The target here is a secondary thiamine-phosphate synthase enzyme from Halobacteria, possibly a single domain of it, and the binder is an antibody Fv, a heavy-chain variable domain paired with a light-chain one. Every structure and every binding effect described below was calculated; nothing was measured. Residues are numbered straight along each chain as shown.

Target: MSGSFTVETDHGVSVTDVTDLVTERVPDNVEDGICTVHVPHTTAGVTINEAESGLLADVETILSTLVSDDQAYRHDEIDDNATAHLRSMLLGSSVSVPITDGHLDLGTWQSILFFDGDGPRRRTVTVAIVGDS

Starting design: VH: QVQLVESGGGLIQPGGSLRLSCAVSGFKVYKRSMTWVRQAPGKGLEWVSVIRTTGQTLYADSVVGRFTISRDNSKNTLYLQMNSLRAEDTAVYYCASVDVSLDTLFAFGYWGQGTLVTVSS VL: DIQMTQSPSTLSASVGDRVTITCRASQSISSYLAWYQQKPGKAPKLLIYDASKLASGVPSRFSGSGSGTEFTLTISSLQPDDFATYYCQQYYSSEALTFGQGTKVDIK

Predicted complex (target, then binder):
């Protein structure tokens, strides 16, 4: 089973808590299984951590430190977004979460975080469900 | 058809306790973040609390330590336990949720009718 | 907490007027802003979400714009039904949602 949703991002880099959007895509009749969240974009990514506003700002800061805007990148010879690709690679494009008793098996402080490295964009996020009741 | 119906409001003395309920129809209460918002008479809207789908609870500074948000999934009901009530807590209390057809996070498309809590000596 | 400041606090306008209400955030909230209409004795009604998207069933004379720290709600041609109080709300921080203080629109 699969569904999708769209995140429309503002200019630049952003991190969005998409946990509720993913949870809505878990069908009501699935009791146990696996939920895979996949970002089919090379300049966006997904991870699981706490959706605390200071931490989300720190993610943007550390990605900018690790992948500096002030460096020359070979990919920029053909596009103007090498940093977005590289930052997205550091986070990854998919996460998987168990479904137990009809709930995503996330810890109380875990959120599914969507990263966009090259906004503004209209980004599709895929939610694939494997399981049965 | 989504419906949110609050109940449990009334007149209470300062220092008292009251539990509000929000009966949820049209979706499972645990499938969305559920929120309480209040409005003092003649004043604006103030966020009070949220319970996230993960069970995480968050509170406004004005109520933290005194109010407890919870849900009962078997009754499909959201609760707000209010302790150590103060005159400043006098308000209409609303429960609210996101309209999932809009693919948005915490823009509230569904609201209950509200229940009035009056804290007066 | 992210503070939301609306202006003006009240306004009077005639039917047919273009009305603009502004909302300023104390820090960038991207486009995570909603606008609500509230009539006396009623629950708020969502008008605009994600700064500029029109909620279902809302008349097209309502529009929203802005991103970052400055946002506008515009009523292109004020109607008698638009006499209400309007609130902005940020949801950039899931930890502490905040509303503007409200703008009351009185029809002359």
């Amino acid at each position: 089973m699969s569904g999708s949703f769209t995140v429309e991002t503002d200019h630049g880099v952003s991190v969005t808590d998409v946990t509720d959007l993913v949870t809505e895509r878990v069908p009501d009749n699935v009791e146990d299984g696996i939920c895979t969240v996949h970002v089919p974009h090379t300049t966006a990514g997904v991870t699981i951590n706490e959706a605390e506003s200071g931490l989300l700002a720190d993610v943007e800061t550390i990605l900018s430190t690790l992948v500096s805007d002030d460096q020359a990148y070979r990919h920029d010879e053909i596009d103007d977004n090498a940093t977005a690709h590289l930052r997205s690679m550091l986070l990854g494009s998919s996460v998987s979460v168990p479904i137990t008793d009809g709930h995503l098996d996330l810890g109380t402080w875990q959120s599914i975080l969507f990263f966009d490295g090259d906004g503004p964009r209209r980004r599709t996020v895929t939610v694939a469900i494997v399981g049965d009741s | 058809q989504v419906q949110l119906v609050e109940s449990g409001g009334g007149l209470i003395q300062p220092g008292g306790s009251l539990r509000l309920s929000c009966a949820v129809s049209g979706f499972k209460v645990y499938k969305r973040s559920m929120t309480w918002v209040r409005q003092a008479p003649g004043k604006g809207l103030e966020w009070v609390s949220v319970i996230r789908t993960t069970g995480q609870t968050l509170y406004a500074d004005s109520v933290v330590g005194r109010f407890t948000i919870s849900r009962d999934n078997s009754k499909n009901t959201l609760y707000l336990q209010m302790n150590s009530l103060r005159a400043e807590d006098t308000a209409v209390y609303y429960c609210a949720s996101v309209d999932v057809s809009l693919d948005t996070l915490f823009a509230f498309g569904y609201w209950g009718q509200g229940t009035l809590v009056t804290v007066s000596s | 907490d992210i503070q939301m400041t609306q202006s003006p606090s009240t306004l009077s306008a005639s039917v047919g007027d273009r009305v603009t209400i502004t909302c300023r955030a104390s820090q960038s909230i991207s486009s995570y802003l909603a606008w609500y209409q509230q009539k006396p004795g009623k629950a708020p009604k969502l008008l605009i979400y994600d700064a500029s998207k029109l909620a279902s069933g809302v008349p097209s004379r309502f529009s929203g714009s802005g991103s970052g720290t400055e946002f506008t709600l515009t009523i292109s041609s004020l109607q008698p039904d638009d006499f209400a109080t309007y609130y902005c709300q940020q949801y950039y921080s899931s930890e502490a949602l905040t509303f503007g203080q409200g703008t009351k629109v009185d029809i002359k």

The starting design sat across an acidic patch of the target, using both chains. In the heavy-chain's first loop (CDR-H1), Lys31 paired with the target's Asp28 and Arg32 with its Glu24, while Ser33 hydrogen-bonded to Asp20. In CDR-H2, Arg52 paired with Asp17 and Thr54 hydrogen-bonded to the backbone of Thr108. In CDR-H3, Asp103 faced the target's Arg25, and Leu105 lay against Asp17 and Leu21. On the light-chain side, Lys53 paired with Glu8, while Glu95 sat close to Glu52, a charge like its own.

The first mutant combined three swaps: heavy-chain Leu105 to Gln and Phe106 to Gly in CDR-H3, and light-chain Ser93 to Ala in CDR-L3. As long as all three were included, the binder was predicted to outbind the starting design, so it became the current lead. Leu105 had offered only greasy contact, whereas Gln105 hydrogen-bonded to the backbone of the target's Asp17. Phe106 had only grazed Asp20, and Gly106 touched nothing steadily; Ala93 rested on Ser53. A polar side chain probably suits the exposed backbone near Asp17, though the three swaps were not separated.

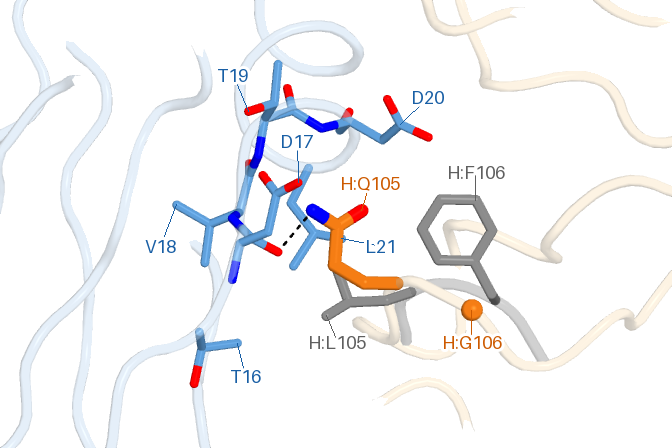
Heavy-chain Leu105 to Gln and Phe106 to Gly, old side chains in gray and new ones in orange, with target residues including Asp17, Asp20 and Leu21 in blue. Each close-up shows one of several predicted models, with close polar atoms joined by dashes; the discussion ignores those that don't recur across predictions.

The next mutant carried heavy-chain Arg32 to Asp (CDR-H1), heavy-chain Asp103 to Tyr (CDR-H3) and light-chain Tyr32 to His (CDR-L1). Against the target, it was predicted to perform worse than the current lead, which stayed in place. Arg32 had paired with the target's Glu24, and Asp32 gave that up. Asp103 had paired with Arg25, and Tyr103 merely leaned on it. His32 kept Tyr32's hydrogen bond to Thr16. Losing two opposite-charge pairs is the likeliest reason, but the swaps came together.

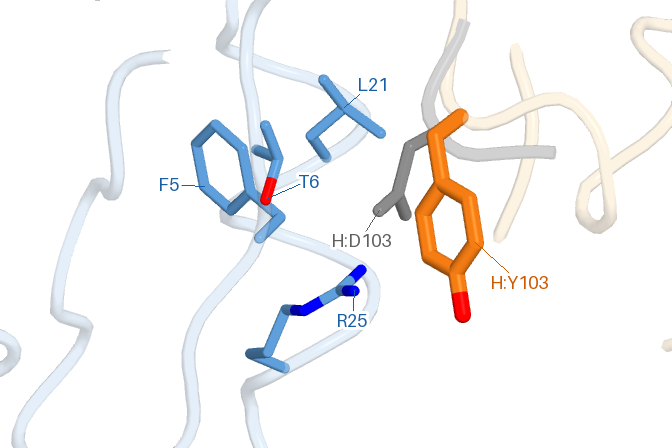
Heavy-chain Asp103 to Tyr, with the target's Phe5, Thr6, Leu21 and Arg25.

Light-chain Ala96 to Ser, in CDR-L3, was tried alone. Under this swap, predicted affinity for the target went up, and the mutant became the current lead. Neither side chain made steady contact with the target. Elsewhere, heavy-chain Arg52 exchanged its hydrogen bonds to Gln110 and Ser111 for one to the backbone of Ala51, and light-chain Ser30 picked up one to Asp10. The contacts don't show why so remote a swap would help.

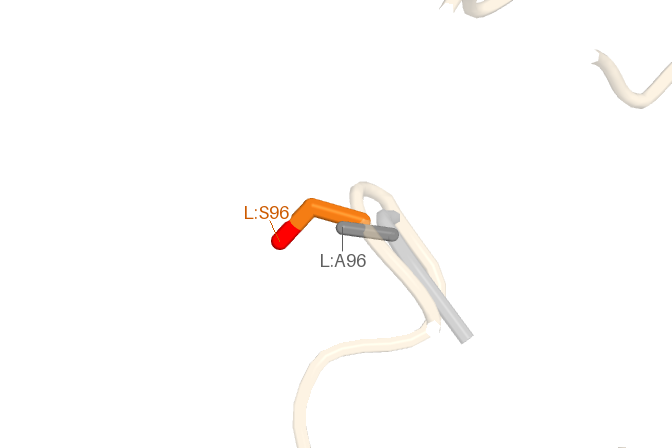
Light-chain Ala96 to Ser, with no target residue close enough to be drawn.

Two swaps followed: heavy-chain Thr53 to Ser in CDR-H2 and light-chain Tyr32 to Lys in CDR-L1. The model said the pair strengthened the interface with the target, and this mutant became the current lead. Ser53 skimmed Thr19, Asp20 and Thr23 much as Thr53 had. Lys32 lost Tyr32's hydrogen bond to Thr16. Other residues gained: heavy-chain Arg32 now lay against Asp20, Val100 reached Leu21, and the backbone of light-chain Ser31 hydrogen-bonded to Asp10. The local contacts don't explain the gain, and neither swap can claim it.

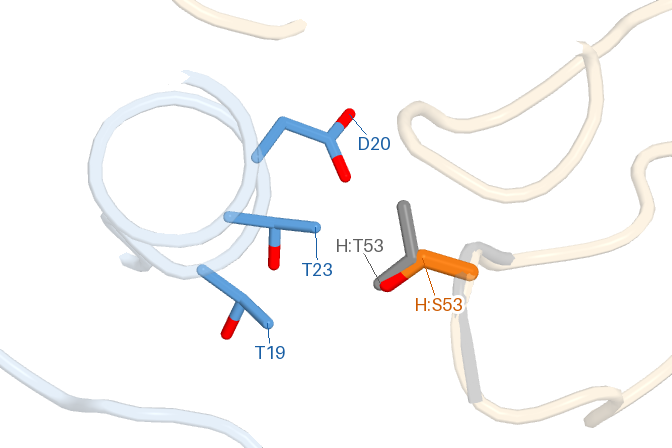
Heavy-chain Thr53 to Ser, with the target's Thr19, Asp20 and Thr23.

Another mutant took heavy-chain Tyr30 to Ser and Arg32 to Tyr, both in CDR-H1, with light-chain Tyr92 to Asn in CDR-L3. Following these swaps, predicted binding to the target was greatly reduced, and the current lead stood. Tyr30 had covered the target's His103, Arg32 had paired with Glu24, and Tyr92 had rested on Ser53. None of the replacements could be placed reliably, so their contacts are unknown. Removing the positive charge opposite Glu24 may have contributed.

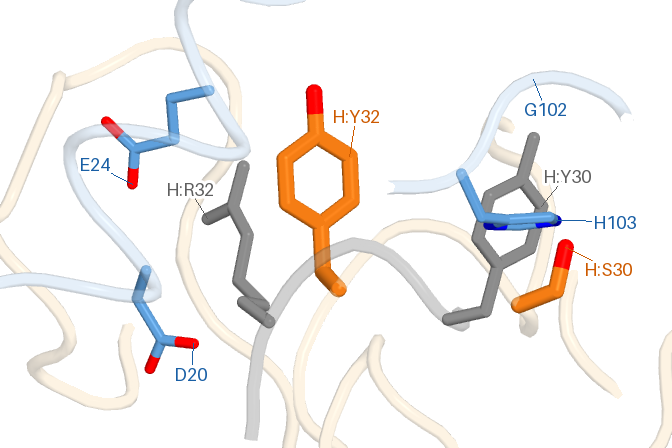
Heavy-chain Tyr30 to Ser and Arg32 to Tyr, with the target's Asp20, Glu24, Gly102 and His103.

Heavy-chain Leu58 to Phe (CDR-H2) was paired with heavy-chain Gln105 to Thr (CDR-H3). With both, the binder was expected to bind less tightly, and the current lead was kept. Position 58 had no steady target contact before or after. Gln105, by now hydrogen-bonded to the backbone of Asp17, Thr19, Asp20 and Leu21, gave way to a Thr that only brushed the surface. Threonine is probably too short for that job, though Phe58 can't be fully cleared.

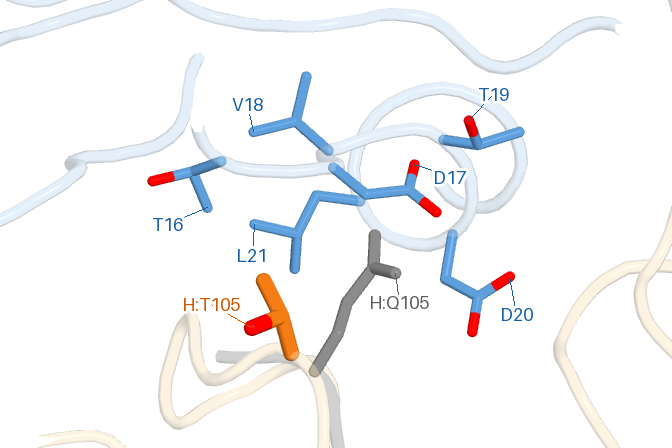
Heavy-chain Gln105 to Thr, with target residues including Asp17, Thr19, Asp20 and Leu21.

Heavy-chain Thr54 to Val, in CDR-H2, was a single swap. As long as it was included, the binder was predicted to fall far short of the current lead, which remained. Val54 still sat against the target's Leu106 and Thr108 but lost the hydrogen bond to the backbone of Thr108. Valine is about threonine's size without the hydroxyl, so the missing polar contact is the likely cause. Gln105 also lost two of its backbone hydrogen bonds.

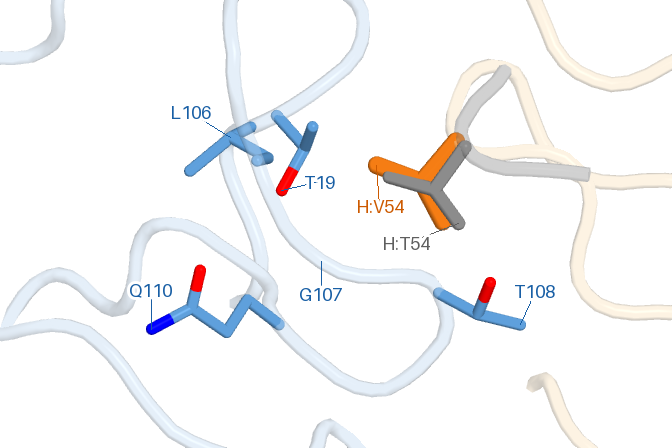
Heavy-chain Thr54 to Val, with the target's Thr19, Leu106, Gly107, Thr108 and Gln110.

The following mutant joined heavy-chain Gly55 to Met (CDR-H2) with light-chain Lys32 to Tyr (CDR-L1) and Glu95 to Met (CDR-L3). Against the target, it was predicted to perform far worse than the current lead, which was retained. Met55 settled on His103, Tyr32 hydrogen-bonded to Thr16, and Met95 lay against Glu50, Ala51 and Trp109. Yet the whole binder shifted, and heavy-chain Tyr30, Lys31 and Arg32 lost contacts. Added bulk may have forced the shift, but no single swap can be blamed.

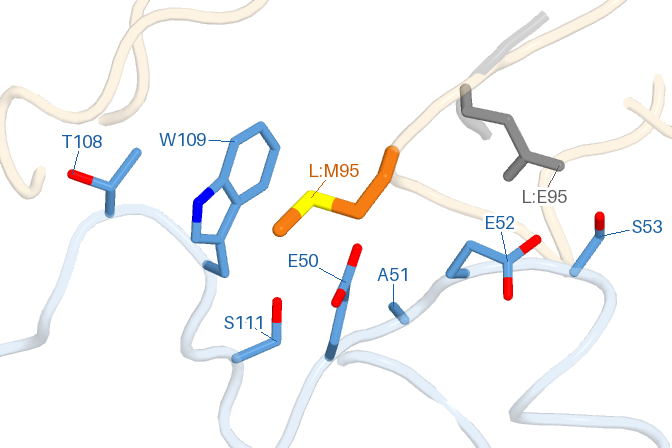
Light-chain Glu95 to Met, with target residues including Glu50, Ala51, Ser53 and Trp109.

Heavy-chain Arg52 to Glu (CDR-H2) was then combined with light-chain Ser30 to Lys (CDR-L1) and Lys53 to Arg (CDR-L2). Under these swaps, predicted affinity for the target went down sharply, leaving the current lead unchanged. Arg52 had hydrogen-bonded to the backbone of Ala51, Ser30 to Asp10, and Lys53 had paired with Glu8. The new side chains had no dependable placement. Placing a negative charge at position 52, near an acidic surface, is one plausible culprit.

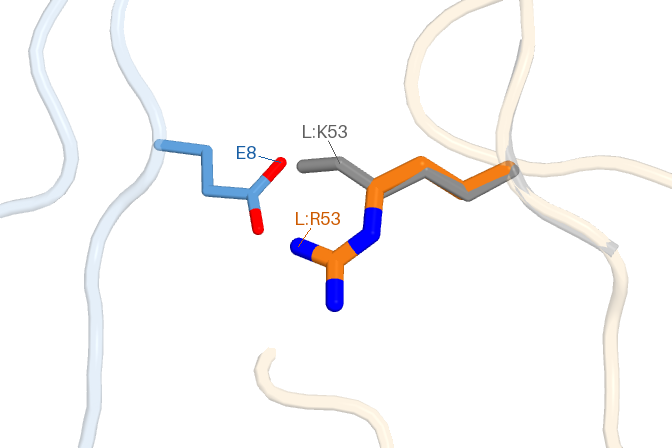
Light-chain Lys53 to Arg beside the target's Glu8, with the variant laid onto the earlier design's pose.

Next came heavy-chain Asp103 to Lys and Gln105 to Asn, both in CDR-H3, with light-chain Glu95 to Asp in CDR-L3. The model said this trio badly weakened the interface with the target, and the current lead held. Asp103 had paired with Arg25; Lys103 only grazed Thr6 and Leu21. Asn105 kept a single backbone hydrogen bond, at Asp17, and Asp95 lost both of Glu95's to Ser53. Putting a positive charge near Arg25 probably hurt, but three changes overlap here.

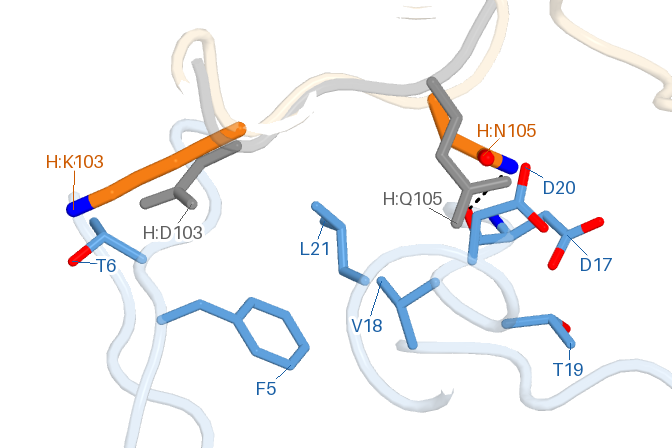
Heavy-chain Asp103 to Lys and Gln105 to Asn, with target residues including Phe5, Thr6, Asp17 and Asp20.

Another trio held heavy-chain Lys31 to Arg (CDR-H1), heavy-chain Thr54 to Ile (CDR-H2) and light-chain Ala93 to Tyr (CDR-L3). Following these swaps, predicted binding to the target was heavily reduced, and the current lead stayed. Lys31 had paired with Asp28, Thr54 had held the backbone of Thr108, and Ala93 had just met Ser53. No replacement was positioned with confidence. Isoleucine, like valine, lacks threonine's hydroxyl, which may account for part of the loss.

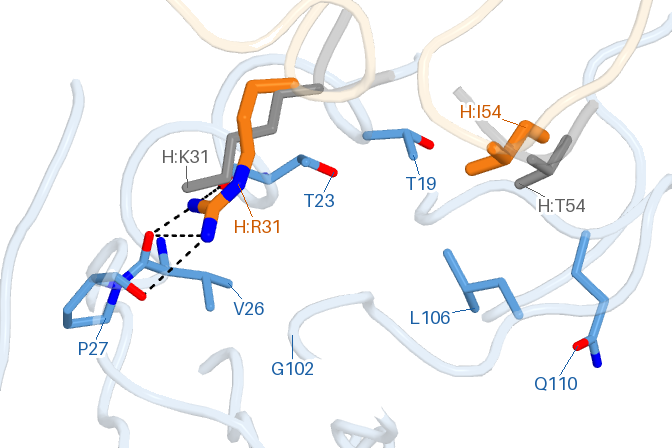
Heavy-chain Lys31 to Arg and Thr54 to Ile, with target residues including Thr23, Val26, Leu106 and Gln110.

Heavy-chain Gly55 to Arg (CDR-H2) was tested with light-chain Tyr92 to Phe (CDR-L3). With this pair, the binder was expected to bind less tightly, and the current lead was not replaced. Phe92 stayed against the target's Ser53, as Tyr92 had. Gly55 had grazed Thr108, while Arg55 found no steady partner. These contacts leave the drop largely unexplained.

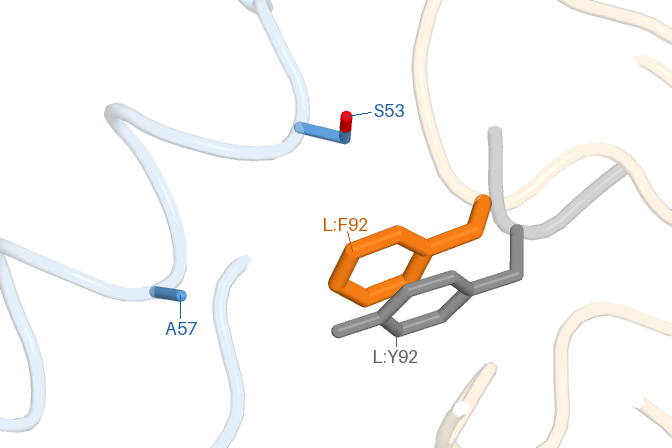
Light-chain Tyr92 to Phe, with the target's Ser53 and Ala57.

Light-chain Glu95 to Asp, in CDR-L3, returned as a lone swap. As long as it was included, the binder was predicted to underperform the current lead, which carried on. Glu95 had hydrogen-bonded to both the side chain and the backbone of Ser53; Asp95 kept only the backbone one, still near the like-charged Glu52. The shorter side chain likely reaches Ser53 less well.

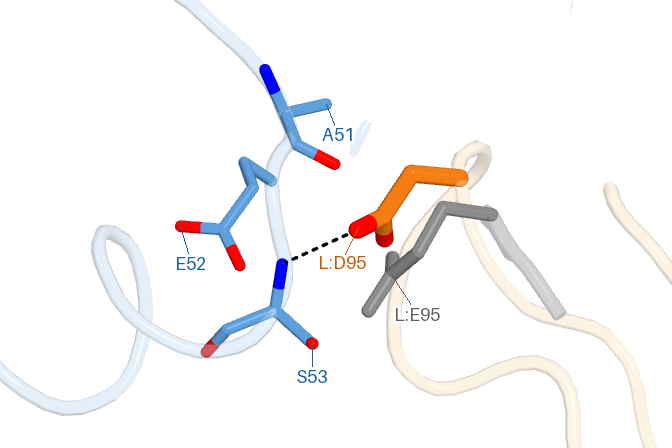
Light-chain Glu95 to Asp, with the target's Ala51, Glu52 and Ser53.

A further mutant had heavy-chain Asp103 to Gly and Gln105 to Ser in CDR-H3, plus light-chain Ala93 to Ser in CDR-L3. Against the target, it was predicted to perform far worse than the current lead, which was kept. Gly103 lost the pairing with Arg25, and Ser105 merely touched Asp17. Ser93 did gain a hydrogen bond to the backbone of Ala51. Losing the charge at 103 and the reach at 105 plausibly outweighed that, in unknown proportions.

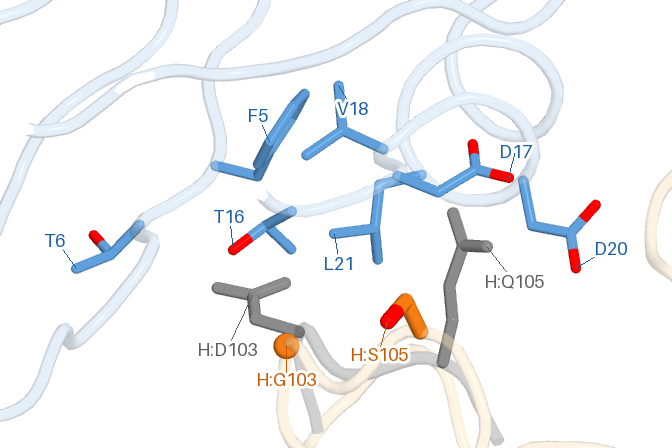
Heavy-chain Asp103 to Gly and Gln105 to Ser, with target residues including Phe5, Thr6, Asp17 and Asp20.

Heavy-chain Ser33 to Asp (CDR-H1) was joined by heavy-chain Arg52 to Lys (CDR-H2). Under both swaps, predicted affinity for the target went down steeply, and the current lead survived. Asp33 kept the backbone hydrogen bond to Asp20 but lost the side-chain one, leaving two negative charges close together. Lys52 traded Arg52's hydrogen bond at Ala51 for a salt bridge with Asp17. Repulsion at Asp20 is the likelier problem, though the swaps weren't separated.

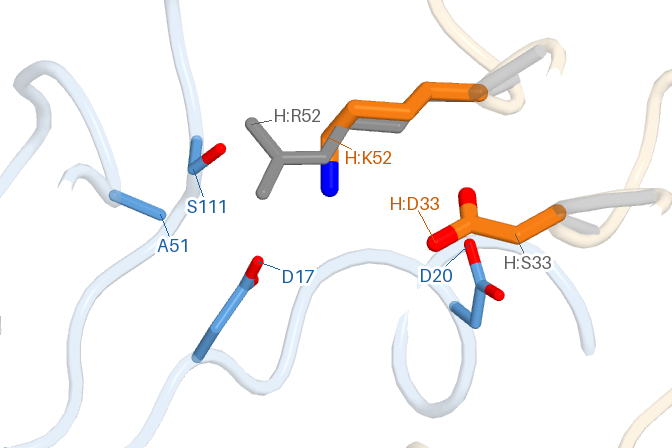
Heavy-chain Ser33 to Asp and Arg52 to Lys, with the target's Asp17, Asp20, Ala51 and Ser111.

Heavy-chain Thr54 to Lys put a long, charged side chain into CDR-H2 by itself. The model said it severely weakened the interface with the target, so the current lead stayed. Lys54 hydrogen-bonded to Ser111 and the backbone of Gln110, but abandoned Leu106 and Thr108. Its length probably carried it past the spot compact Thr54 had filled.

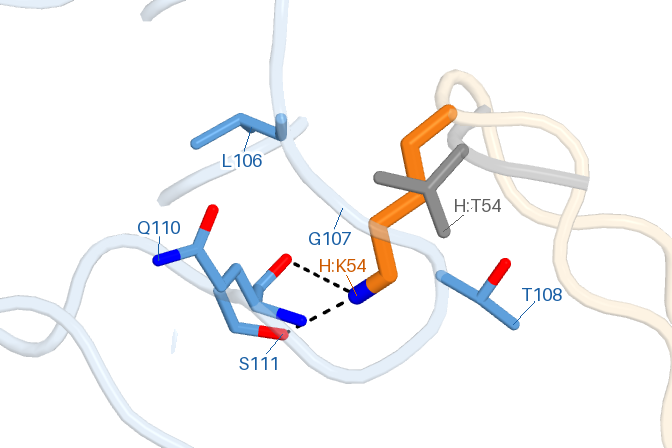
Heavy-chain Thr54 to Lys, with the target's Leu106, Gly107, Thr108, Gln110 and Ser111.

Light-chain Ser30 to Thr, in CDR-L1, was also a single swap. Following it, predicted binding to the target was essentially unaltered, and the current lead was not replaced. Thr30 kept Ser30's hydrogen bond to Asp10, which fits, since both are small and carry a hydroxyl.

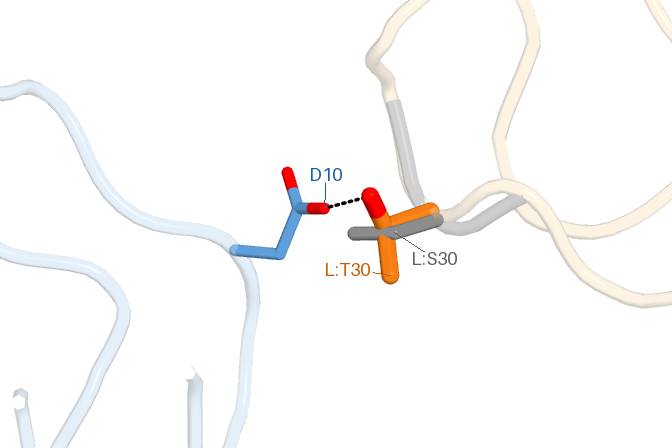
Light-chain Ser30 to Thr, with the target's Asp10.

The best design overall was therefore the mutant that introduced heavy-chain Ser53 and light-chain Lys32 on top of the earlier gains. It was predicted to bind far better than the starting design.

Final design: VH: QVQLVESGGGLIQPGGSLRLSCAVSGFKVYKRSMTWVRQAPGKGLEWVSVIRSTGQTLYADSVVGRFTISRDNSKNTLYLQMNSLRAEDTAVYYCASVDVSLDTQGAFGYWGQGTLVTVSS VL: DIQMTQSPSTLSASVGDRVTITCRASQSISSKLAWYQQKPGKAPKLLIYDASKLASGVPSRFSGSGSGTEFTLTISSLQPDDFATYYCQQYYASESLTFGQGTKVDIK

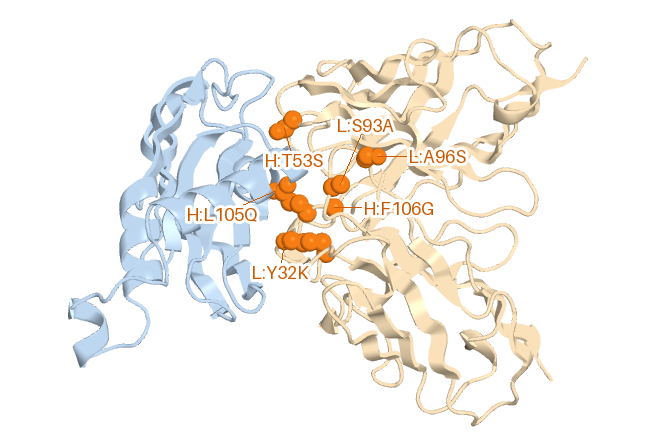
The whole final complex, target in pale blue and binder in pale orange, with side chains that differ from the start as orange spheres.

What does this target want from a binder? The predictions favor a compact, hydroxyl-bearing Thr at heavy-chain 54, the best-supported lesson: Val and Lys each failed badly there alone. They favor Glu at light-chain 95, since Asp alone cost affinity, and accept Ser or Thr at light-chain 30. At heavy-chain 105, Gln looks best, with its several backbone hydrogen bonds; Thr, Asn and Ser all fared worse, though always in company. Similar doubt covers the charged positions, where the predictions favor Arg at heavy-chain 32 facing Glu24, Asp at 103 facing Arg25, and Arg at 52. Small, uncharged Ser33 seems right beside Asp20. Avoid negative charges against the acidic patch, positive ones near Arg25, and large side chains at heavy-chain Gly55, where both mutants tried lost ground alongside other swaps.